Antibody variants against queuosine biosynthesis protein QueD

A lysine projects from a helix of queuosine biosynthesis protein QueD, offering a binder both a charged tip and a greasy stem. Around it lie a tyrosine, two glutamines, a second lysine and several acidic residues.

Target sequence: MKLGLTTEFDAAHSLPGYQGKCACMHGHTYQVEMVVEGEVGEDGFVIDFYQLKKIIGATLQELDHSCLNDTLPNPTAESIALWIAERLKKEMETTSIKLYSLKLWEGKNKWVLID

Starting antibody Fv: VH: QITLKESGPTLVKPTQTLTLTCTFSGFSLSDDDVGASWIRQPPGKALEWLASIEWDDDPANNPSLKSRLTVTKDTSKNQVVLTMTNMDPVDTATYYCARDLEDQFFDGLFAVWGQGTLVTVSS VL: DIQMTQSPSSLSTSVGDRVTITCRASQGILNNLAWYQQKPGKAPKLLIYAASNRFSGVASRFSGSGSGTDFTFTISSLQPEDVATYFCQQDVIRPATFGQGTKLEIK

Structure prediction before any mutation:
Amino acid sequence: MKLGLTTEFDAAHSLPGYQGKCACMHGHTYQVEMVVEGEVGEDGFVIDFYQLKKIIGATLQELDHSCLNDTLPNPTAESIALWIAERLKKEMETTSIKLYSLKLWEGKNKWVLID
Amino acid sequence: QITLKESGPTLVKPTQTLTLTCTFSGFSLSDDDVGASWIRQPPGKALEWLASIEWDDDPANNPSLKSRLTVTKDTSKNQVVLTMTNMDPVDTATYYCARDLEDQFFDGLFAVWGQGTLVTVSS
Amino acid sequence: DIQMTQSPSSLSTSVGDRVTITCRASQGILNNLAWYQQKPGKAPKLLIYAASNRFSGVASRFSGSGSGTDFTFTISSLQPEDVATYFCQQDVIRPATFGQGTKLEIK
Repeated sequence: MKLGLTTEFDAAHSLPGYQGKCACMHGHTYQVEMVVEGEVGEDGFVIDFYQLKKIIGATLQELDHSCLNDTLPNPTAESIALWIAERLKKEMETTSIKLYSLKLWEGKNKWVLID
Repeated sequence: QITLKESGPTLVKPTQTLTLTCTFSGFSLSDDDVGASWIRQPPGKALEWLASIEWDDDPANNPSLKSRLTVTKDTSKNQVVLTMTNMDPVDTATYYCARDLEDQFFDGLFAVWGQGTLVTVSS
Repeated sequence: DIQMTQSPSSLSTSVGDRVTITCRASQGILNNLAWYQQKPGKAPKLLIYAASNRFSGVASRFSGSGSGTDFTFTISSLQPEDVATYFCQQDVIRPATFGQGTKLEIK
């Protein structure tokens, strides 16, 4: 059975290789959709959504209100999505669920999907 | 500045119902989606989370005490109320209300605390 | 419930010394760990959240680290006003649970 959460974070990045004083940080709102998969337990839950929110929050809090260049050398939407997915997989190692897919929007209409 | 203050009886007899009130200052419960939590500390012992009432959820109670606890908001009085039934001497503790950290990812970490009120349960 | 175990249960050391307190969770809690200071007769005061982030207004001598199950709280140079009980807290899985505390005293 699959469960999903959607959340967002705000972060800034600079464009790689651009030179000049106007090449300062560019702010974005990133929307993240996380889908996990697991078995329904005897209590009727795959996982509590409260705990699922904590899982994604632990990863996203490192990116929220930050400069992505401090975390990633080339903060493209693809590299941000990959970084998030790898952190989520690590966080889930001690849980009964696994990451099924991750979708990252840059703005309202551009997205990257890891499935 | 947001402040919280607990009020209610300091002495309760066994089997009685305890009602404690947390009064908020510096904001309005009717205008904000803000929750509160109740936490107690028996003398010389660890803190124990009792219950929360959150802006977007129904009240949540500690499972070990679930049937004894009721938490409600009274937005007209800017208050959150804890009711705890069937009090016993082991429930003697300092009772705190607290508000979560203002961070979208770290709910359930308590940044603002009331001064606490000692409730003694004895005959 | 997730059990939070602190070590040591009490500690006596000198002003200016480095103080280290550990907290172990019975299962993984990510980085969702807070450290509190509590003086006798007072409400707890949040010092550290998200394992390593100092709360607003907290002195720079207080720090935290760790993730998963093992967490460390450090006072780099003990001051007289740091005499208190210190405890950790998680809220990844309800109920939120607290460590039993570490009583810190000056020799």

That lysine is K54. Binder residues carry HC (heavy chain) or LC (light chain), and residues without a prefix belong to the target. Numbering is sequential along each chain. All structures and binding changes here are a model's predictions, not experimental observations. Each design is built on and compared with the baseline, the best design so far.

1. Problem: HC F105, in CDR-H3, rests against G57, L60, Q61 and D64. In which direction does HC F105->Q push predicted binding? Solution: Sharply downward. The model cannot place the variant with confidence. A flexible, polar glutamine is probably a poor substitute for a ring lying over G57, where the helix has no side chain.

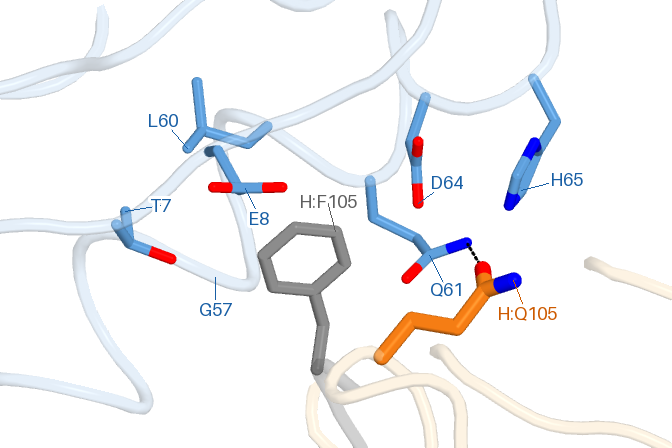
HC F105->Q near G57, L60, Q61 and D64, with the old side chain gray, the new one orange and target residues blue. The close-ups each come from a single predicted structure, whose polar contacts are dashed; the description keeps to bonds found in a majority of the models.

2. Problem: In CDR-L3, LC D91 lies against Y50, hydrogen-bonds to it, and holds K54 through a salt bridge and a backbone hydrogen bond. LC V92 only grazes Y50, Q51 and K54. What does LC D91->W/LC V92->I do to predicted affinity? Solution: Leaves it about the same, so the baseline stays. LC W91 leans on K54 and makes a backbone hydrogen bond to Y50, while LC I92 remains peripheral. HC D107 gains a salt bridge to K54 and a backbone hydrogen bond to Y50, but HC D103 nears the like-charged D64. Gains and losses plausibly cancel.

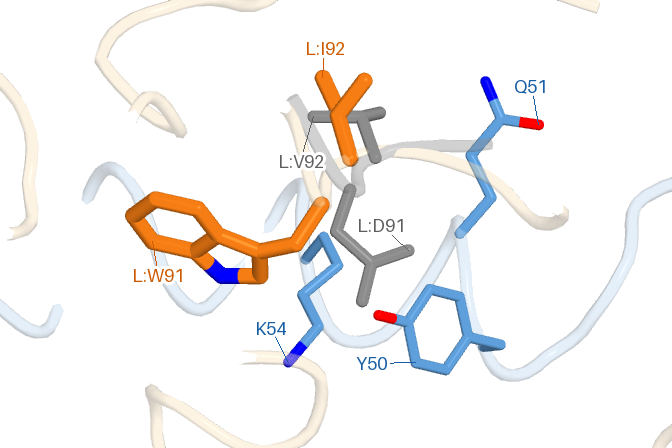
LC D91->W/LC V92->I beside Y50, Q51 and K54.

3. Problem: HC F105 covers G57, L60, Q61 and the acidic D64. Is the HC F105->R variant predicted to bind worse? Solution: Yes, far worse. No reliable pose emerges. Arginine could in principle pair with D64, but that apparently cannot make up for the lost hydrophobic ring.

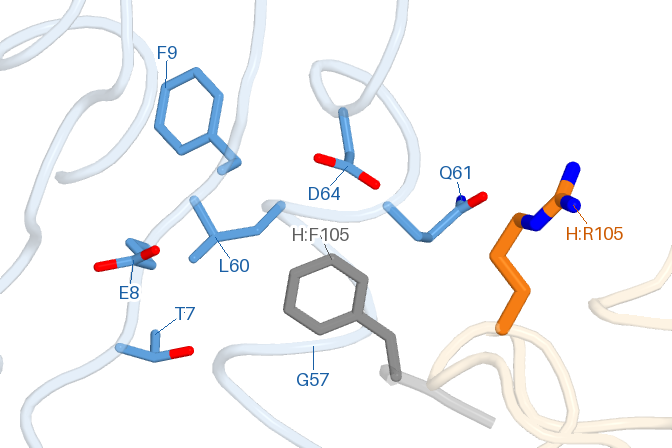
HC F105->R, laid onto the baseline's pose, near G57, L60, Q61 and D64.

4. Problem: HC G108, in CDR-H3, just brushes Y50 and K54. Which way does HC G108->F move computed binding? Solution: Steeply downward. There is no trustworthy complex to inspect. The loop may need glycine's backbone freedom, or may lack room for a large side chain.

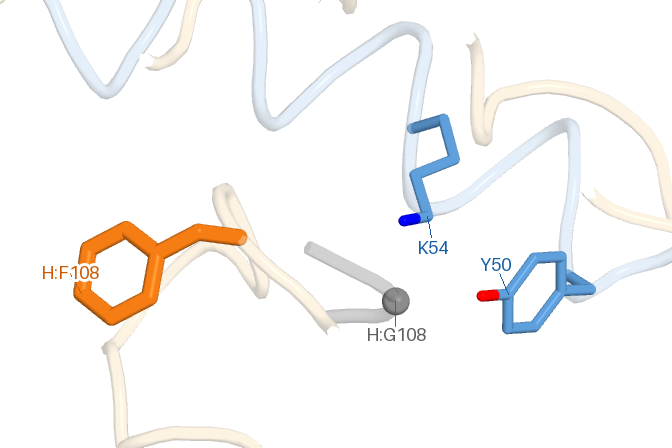
HC G108->F, laid onto the baseline's pose, beside Y50 and K54.

5. Problem: HC D107, in CDR-H3, forms a salt bridge with K53 and a backbone hydrogen bond to K54. LC D91 engages Y50 and pairs with K54. What does HC D107->N/LC D91->Y do to expected affinity? Solution: Very little, and neither replacement is kept. Both salt bridges go, but HC N107 adds a hydrogen bond to K54, and LC Y91, LC N32 and LC V92 close around that lysine. Packing and neutral hydrogen bonds seem able to stand in for the charges.

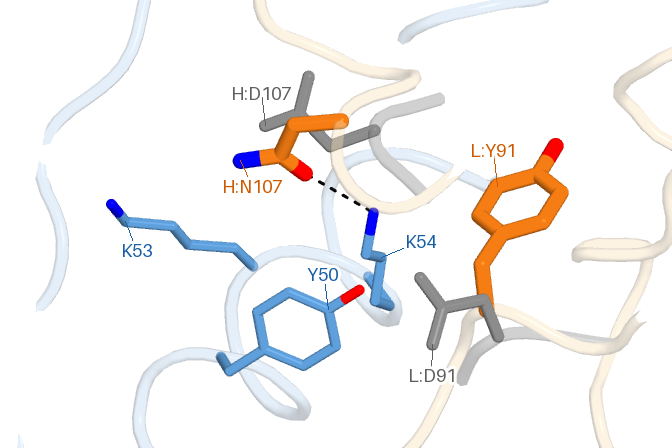
HC D107->N/LC D91->Y with Y50, K53 and K54.

6. Problem: LC N31, in CDR-L1, skims A58 and Q61, while LC I93, in CDR-L3, rests on Q51. Is LC N31->F/LC I93->Q expected to bind worse? Solution: Yes, much worse. The model finds no convincing placement. Crowding by the ring or loss of the isoleucine's packing could be responsible, and this pair cannot separate the two.

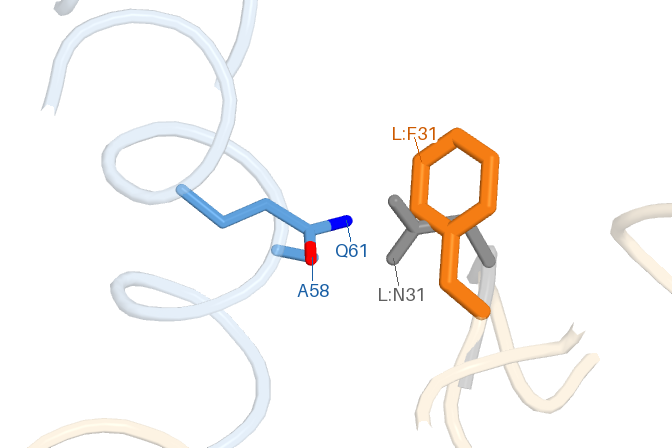
LC N31->F beside A58 and Q61.

7. Problem: HC D107 bonds with K53 and K54, and LC R94, in CDR-L3, lies against Y50. In which direction does HC D107->A/LC R94->W push modelled binding? Solution: Far downward. The pose is too uncertain to read. Alanine gives up a polar side chain and tryptophan may fit badly beside Y50, but neither can be blamed alone.

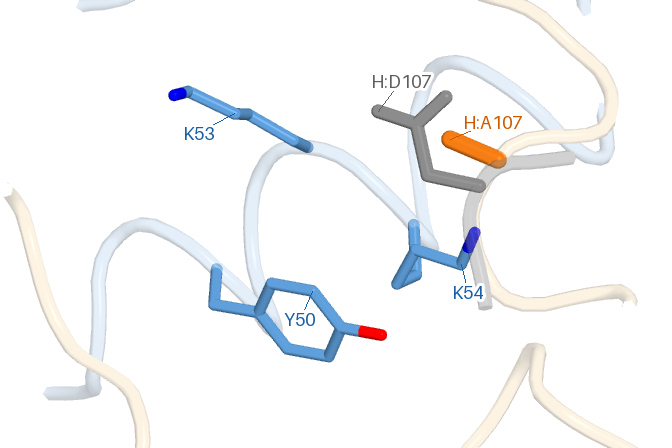
HC D107->A near Y50, K53 and K54.

8. Problem: LC A96, in CDR-L3, has no lasting contact with the target. What does LC A96->L do to predicted affinity? Solution: Raises it, and this design becomes the baseline. LC L96 reaches Y50. LC D91 trades its earlier Y50 contacts for a backbone hydrogen bond, HC D107 gains a similar bond to Y50, and LC V92 settles against K54. The longer hydrophobic side chain probably fills a gap beside the tyrosine.

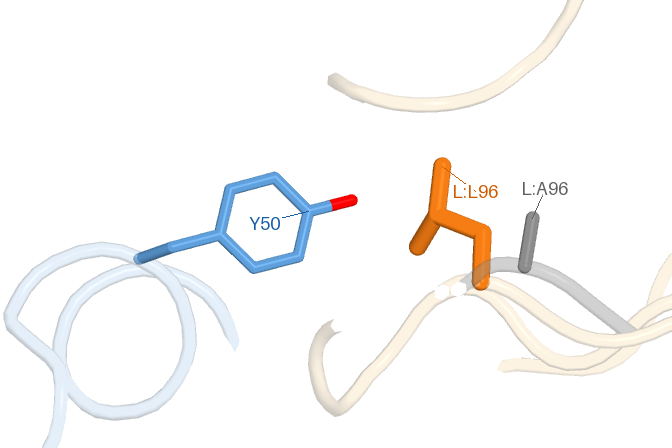
LC A96->L beside Y50.

9. Problem: LC D91 now makes backbone hydrogen bonds to Y50 and K54, and meets K54 through both packing and a salt bridge. LC I93 touches Q51. Is LC D91->L/LC I93->L predicted to bind worse? Solution: No, about equally, so the baseline stands. LC L91 keeps the backbone bonds, LC L93 still meets Q51, and HC Q104 gains a hydrogen bond to T7. This salt bridge again looks dispensable.

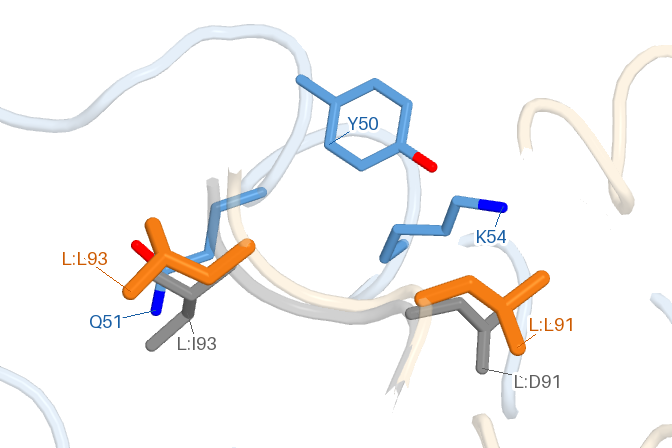
LC D91->L/LC I93->L with Y50, Q51 and K54.

10. Problem: HC F105 sits over G57, L60, Q61 and D64, and LC R94 flanks Y50. Which way does HC F105->G/LC R94->Y move predicted binding? Solution: Sharply downward. No dependable pose results. Stripping away the phenylalanine ring is a likely cause, though replacing the arginine may add to the damage.

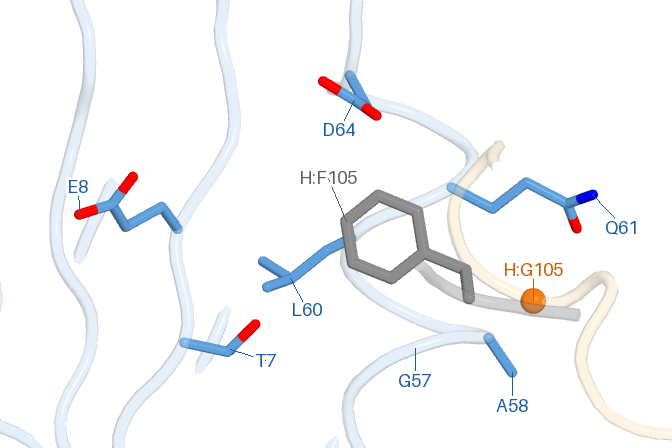
HC F105->G near G57, A58, L60, Q61 and D64.

11. Problem: HC F105 occupies its patch around G57, while HC D107 pairs with K53 and makes backbone hydrogen bonds to Y50 and K54. What does HC F105->I/HC D107->I do to computed affinity? Solution: Reduces it. HC I105 touches the same residues as the ring. HC I107 lies against Y50, K53 and K54 but loses the salt bridge and the bond to Y50. LC L30 also leaves I55, and LC V92 leaves K54. The branched side chains may seat the antibody less snugly, though their separate effects are unknown.

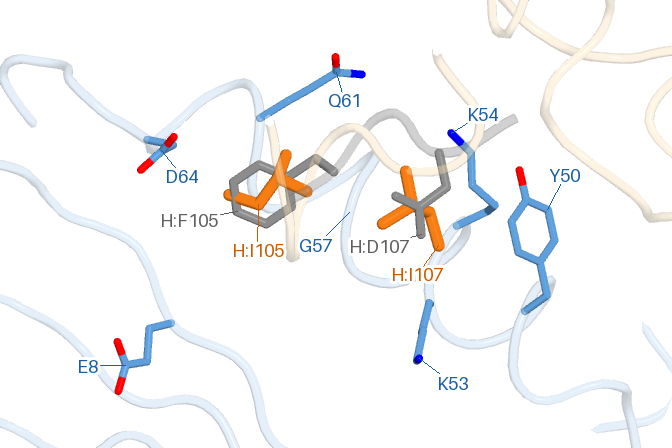
HC F105->I/HC D107->I with Y50, K53, K54, G57, Q61 and D64.

12. Problem: HC G108 makes only glancing contact with Y50. Is the HC G108->R variant expected to bind worse? Solution: Yes, worse. HC R108 presses on Y50, and HC D107 loses its backbone hydrogen bond to that tyrosine. As with phenylalanine, bulk here probably disturbs the loop.

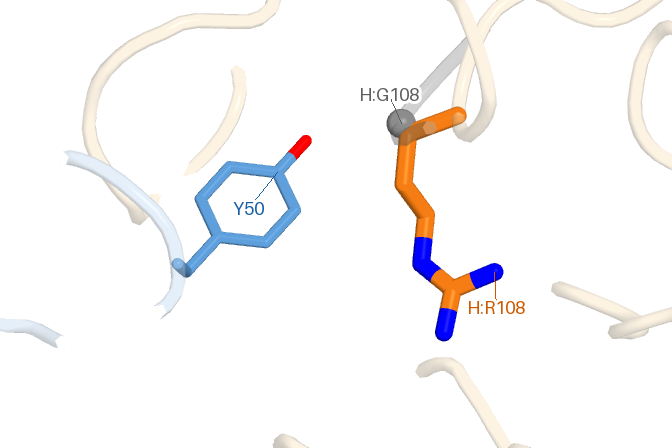
HC G108->R beside Y50.

13. Problem: LC V92 rests on K54, and LC L96 on Y50. In which direction does LC V92->L/LC L96->F push modelled binding? Solution: Downward. LC L92 reaches Q51 as well as K54, LC F96 still meets Y50, and HC Q104 hydrogen-bonds to T7, but LC D91 loses its backbone bond to K54. The ring may be too large for the space beside Y50, although neither replacement is tested alone.

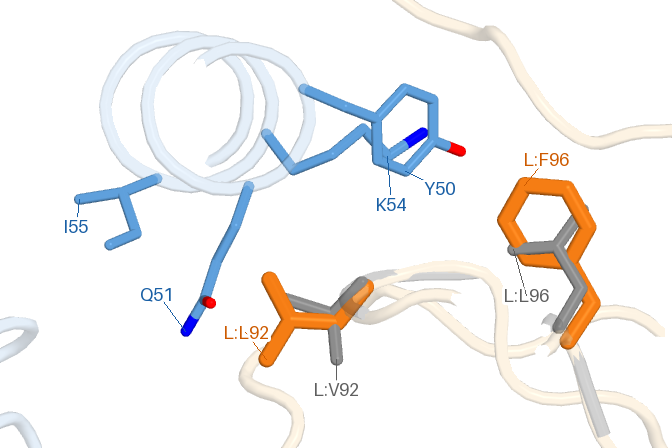
LC V92->L/LC L96->F with Y50, Q51, K54 and I55.

14. Problem: HC F105 covers G57, L60, Q61 and D64, while LC N31 scarcely reaches A58 and Q61. What does HC F105->G/LC N31->S do to predicted affinity? Solution: Lowers it. HC G105 merely grazes K54, LC S31 makes no stable contact, and HC F106 comes off Q61. The uncovered helix surface is the likeliest cause. The drop is milder than in design 10, hinting that replacing LC R94 has its own cost.

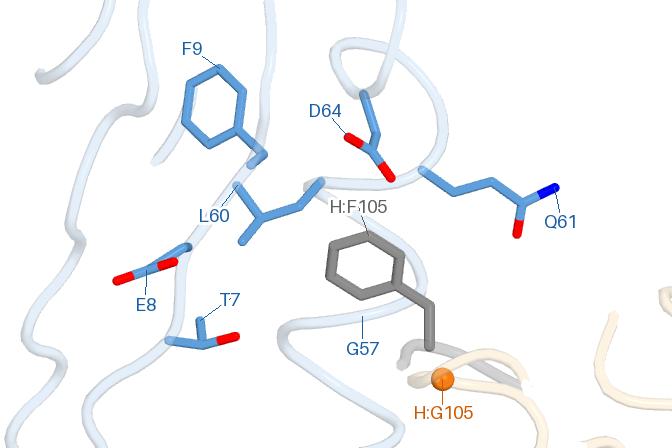
HC F105->G with E8, G57, L60, Q61 and D64.

15. Problem: HC Q104, in CDR-H3, hydrogen-bonds to the backbone of E8 on a strand. LC N32, in CDR-L1, lightly brushes K54. Is HC Q104->K/LC N32->F predicted to bind worse? Solution: No, better, and both replacements join the baseline. HC K104 forms salt bridges with D10 and D64, and LC F32 lies against K54 and A58, though LC L30 loses I55. Charge pairing, added hydrophobic cover or both could explain the gain.

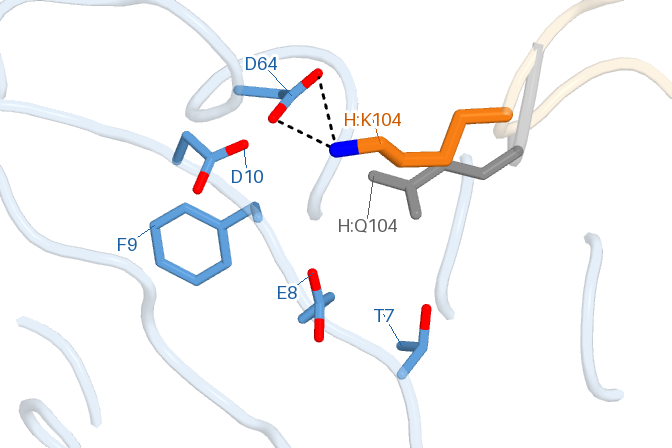
HC Q104->K near E8, D10 and D64.

16. Problem: LC V92 leans on K54. Which way does LC V92->Y move computed binding? Solution: Upward, and the replacement is kept. LC Y92 spreads across Q51, K54 and I55 and hydrogen-bonds to Q51. Tyrosine likely suits this partly polar surface by combining a broad ring with a hydroxyl.

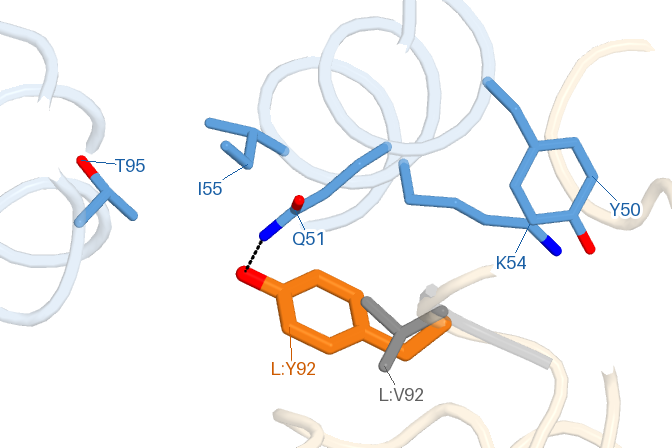
LC V92->Y near Q51, K54 and I55.

Design 16 is the best overall. It carries HC Q104->K/LC N32->F/LC V92->Y/LC A96->L and is predicted to bind far better than the start, with a confidently modelled interface.

Final sequence: VH: QITLKESGPTLVKPTQTLTLTCTFSGFSLSDDDVGASWIRQPPGKALEWLASIEWDDDPANNPSLKSRLTVTKDTSKNQVVLTMTNMDPVDTATYYCARDLEDKFFDGLFAVWGQGTLVTVSS VL: DIQMTQSPSSLSTSVGDRVTITCRASQGILNFLAWYQQKPGKAPKLLIYAASNRFSGVASRFSGSGSGTDFTFTISSLQPEDVATYFCQQDYIRPLTFGQGTKLEIK

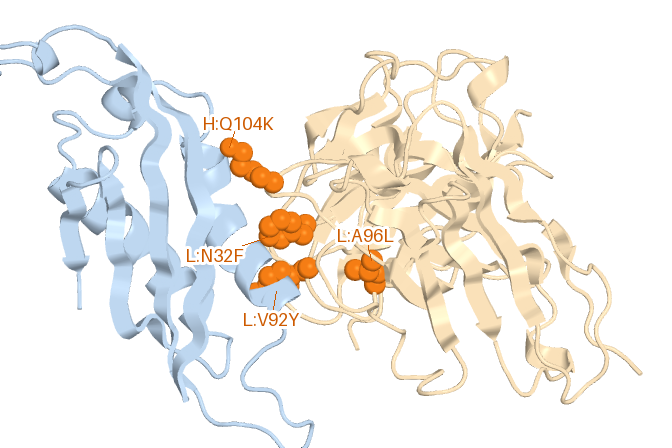
The final complex, with the target pale blue, the binder pale orange and side chains that differ from the start as orange spheres.

What does QueD want from a binder? In CDR-H3, the predictions favor a flat hydrophobic ring at HC 105 over G57, L60, Q61 and D64, with HC F106 beside it on Q61. They also favor lysine at HC 104, between D10 and D64, together with phenylalanine at LC 32 against K54 and A58, although these two are tested only as a pair.

Along the rest of the helix, the predictions favor tyrosine at LC 92 across Q51, K54 and I55, and a medium-sized aliphatic leucine at LC 96 against Y50. HC 107 and LC 91 supply backbone hydrogen bonds to Y50 and K54. Their charges appear negotiable, since designs with asparagine at HC 107 or with tryptophan, tyrosine or leucine at LC 91 hold level.

The predictions argue against polar or charged side chains at HC 105 and against bulk in place of HC G108. Evidence from paired replacements adds caution about shrinking HC F105, putting alanine or isoleucine at HC 107, making LC 93 polar, or placing aromatic rings at LC 31, LC 94 or LC 96.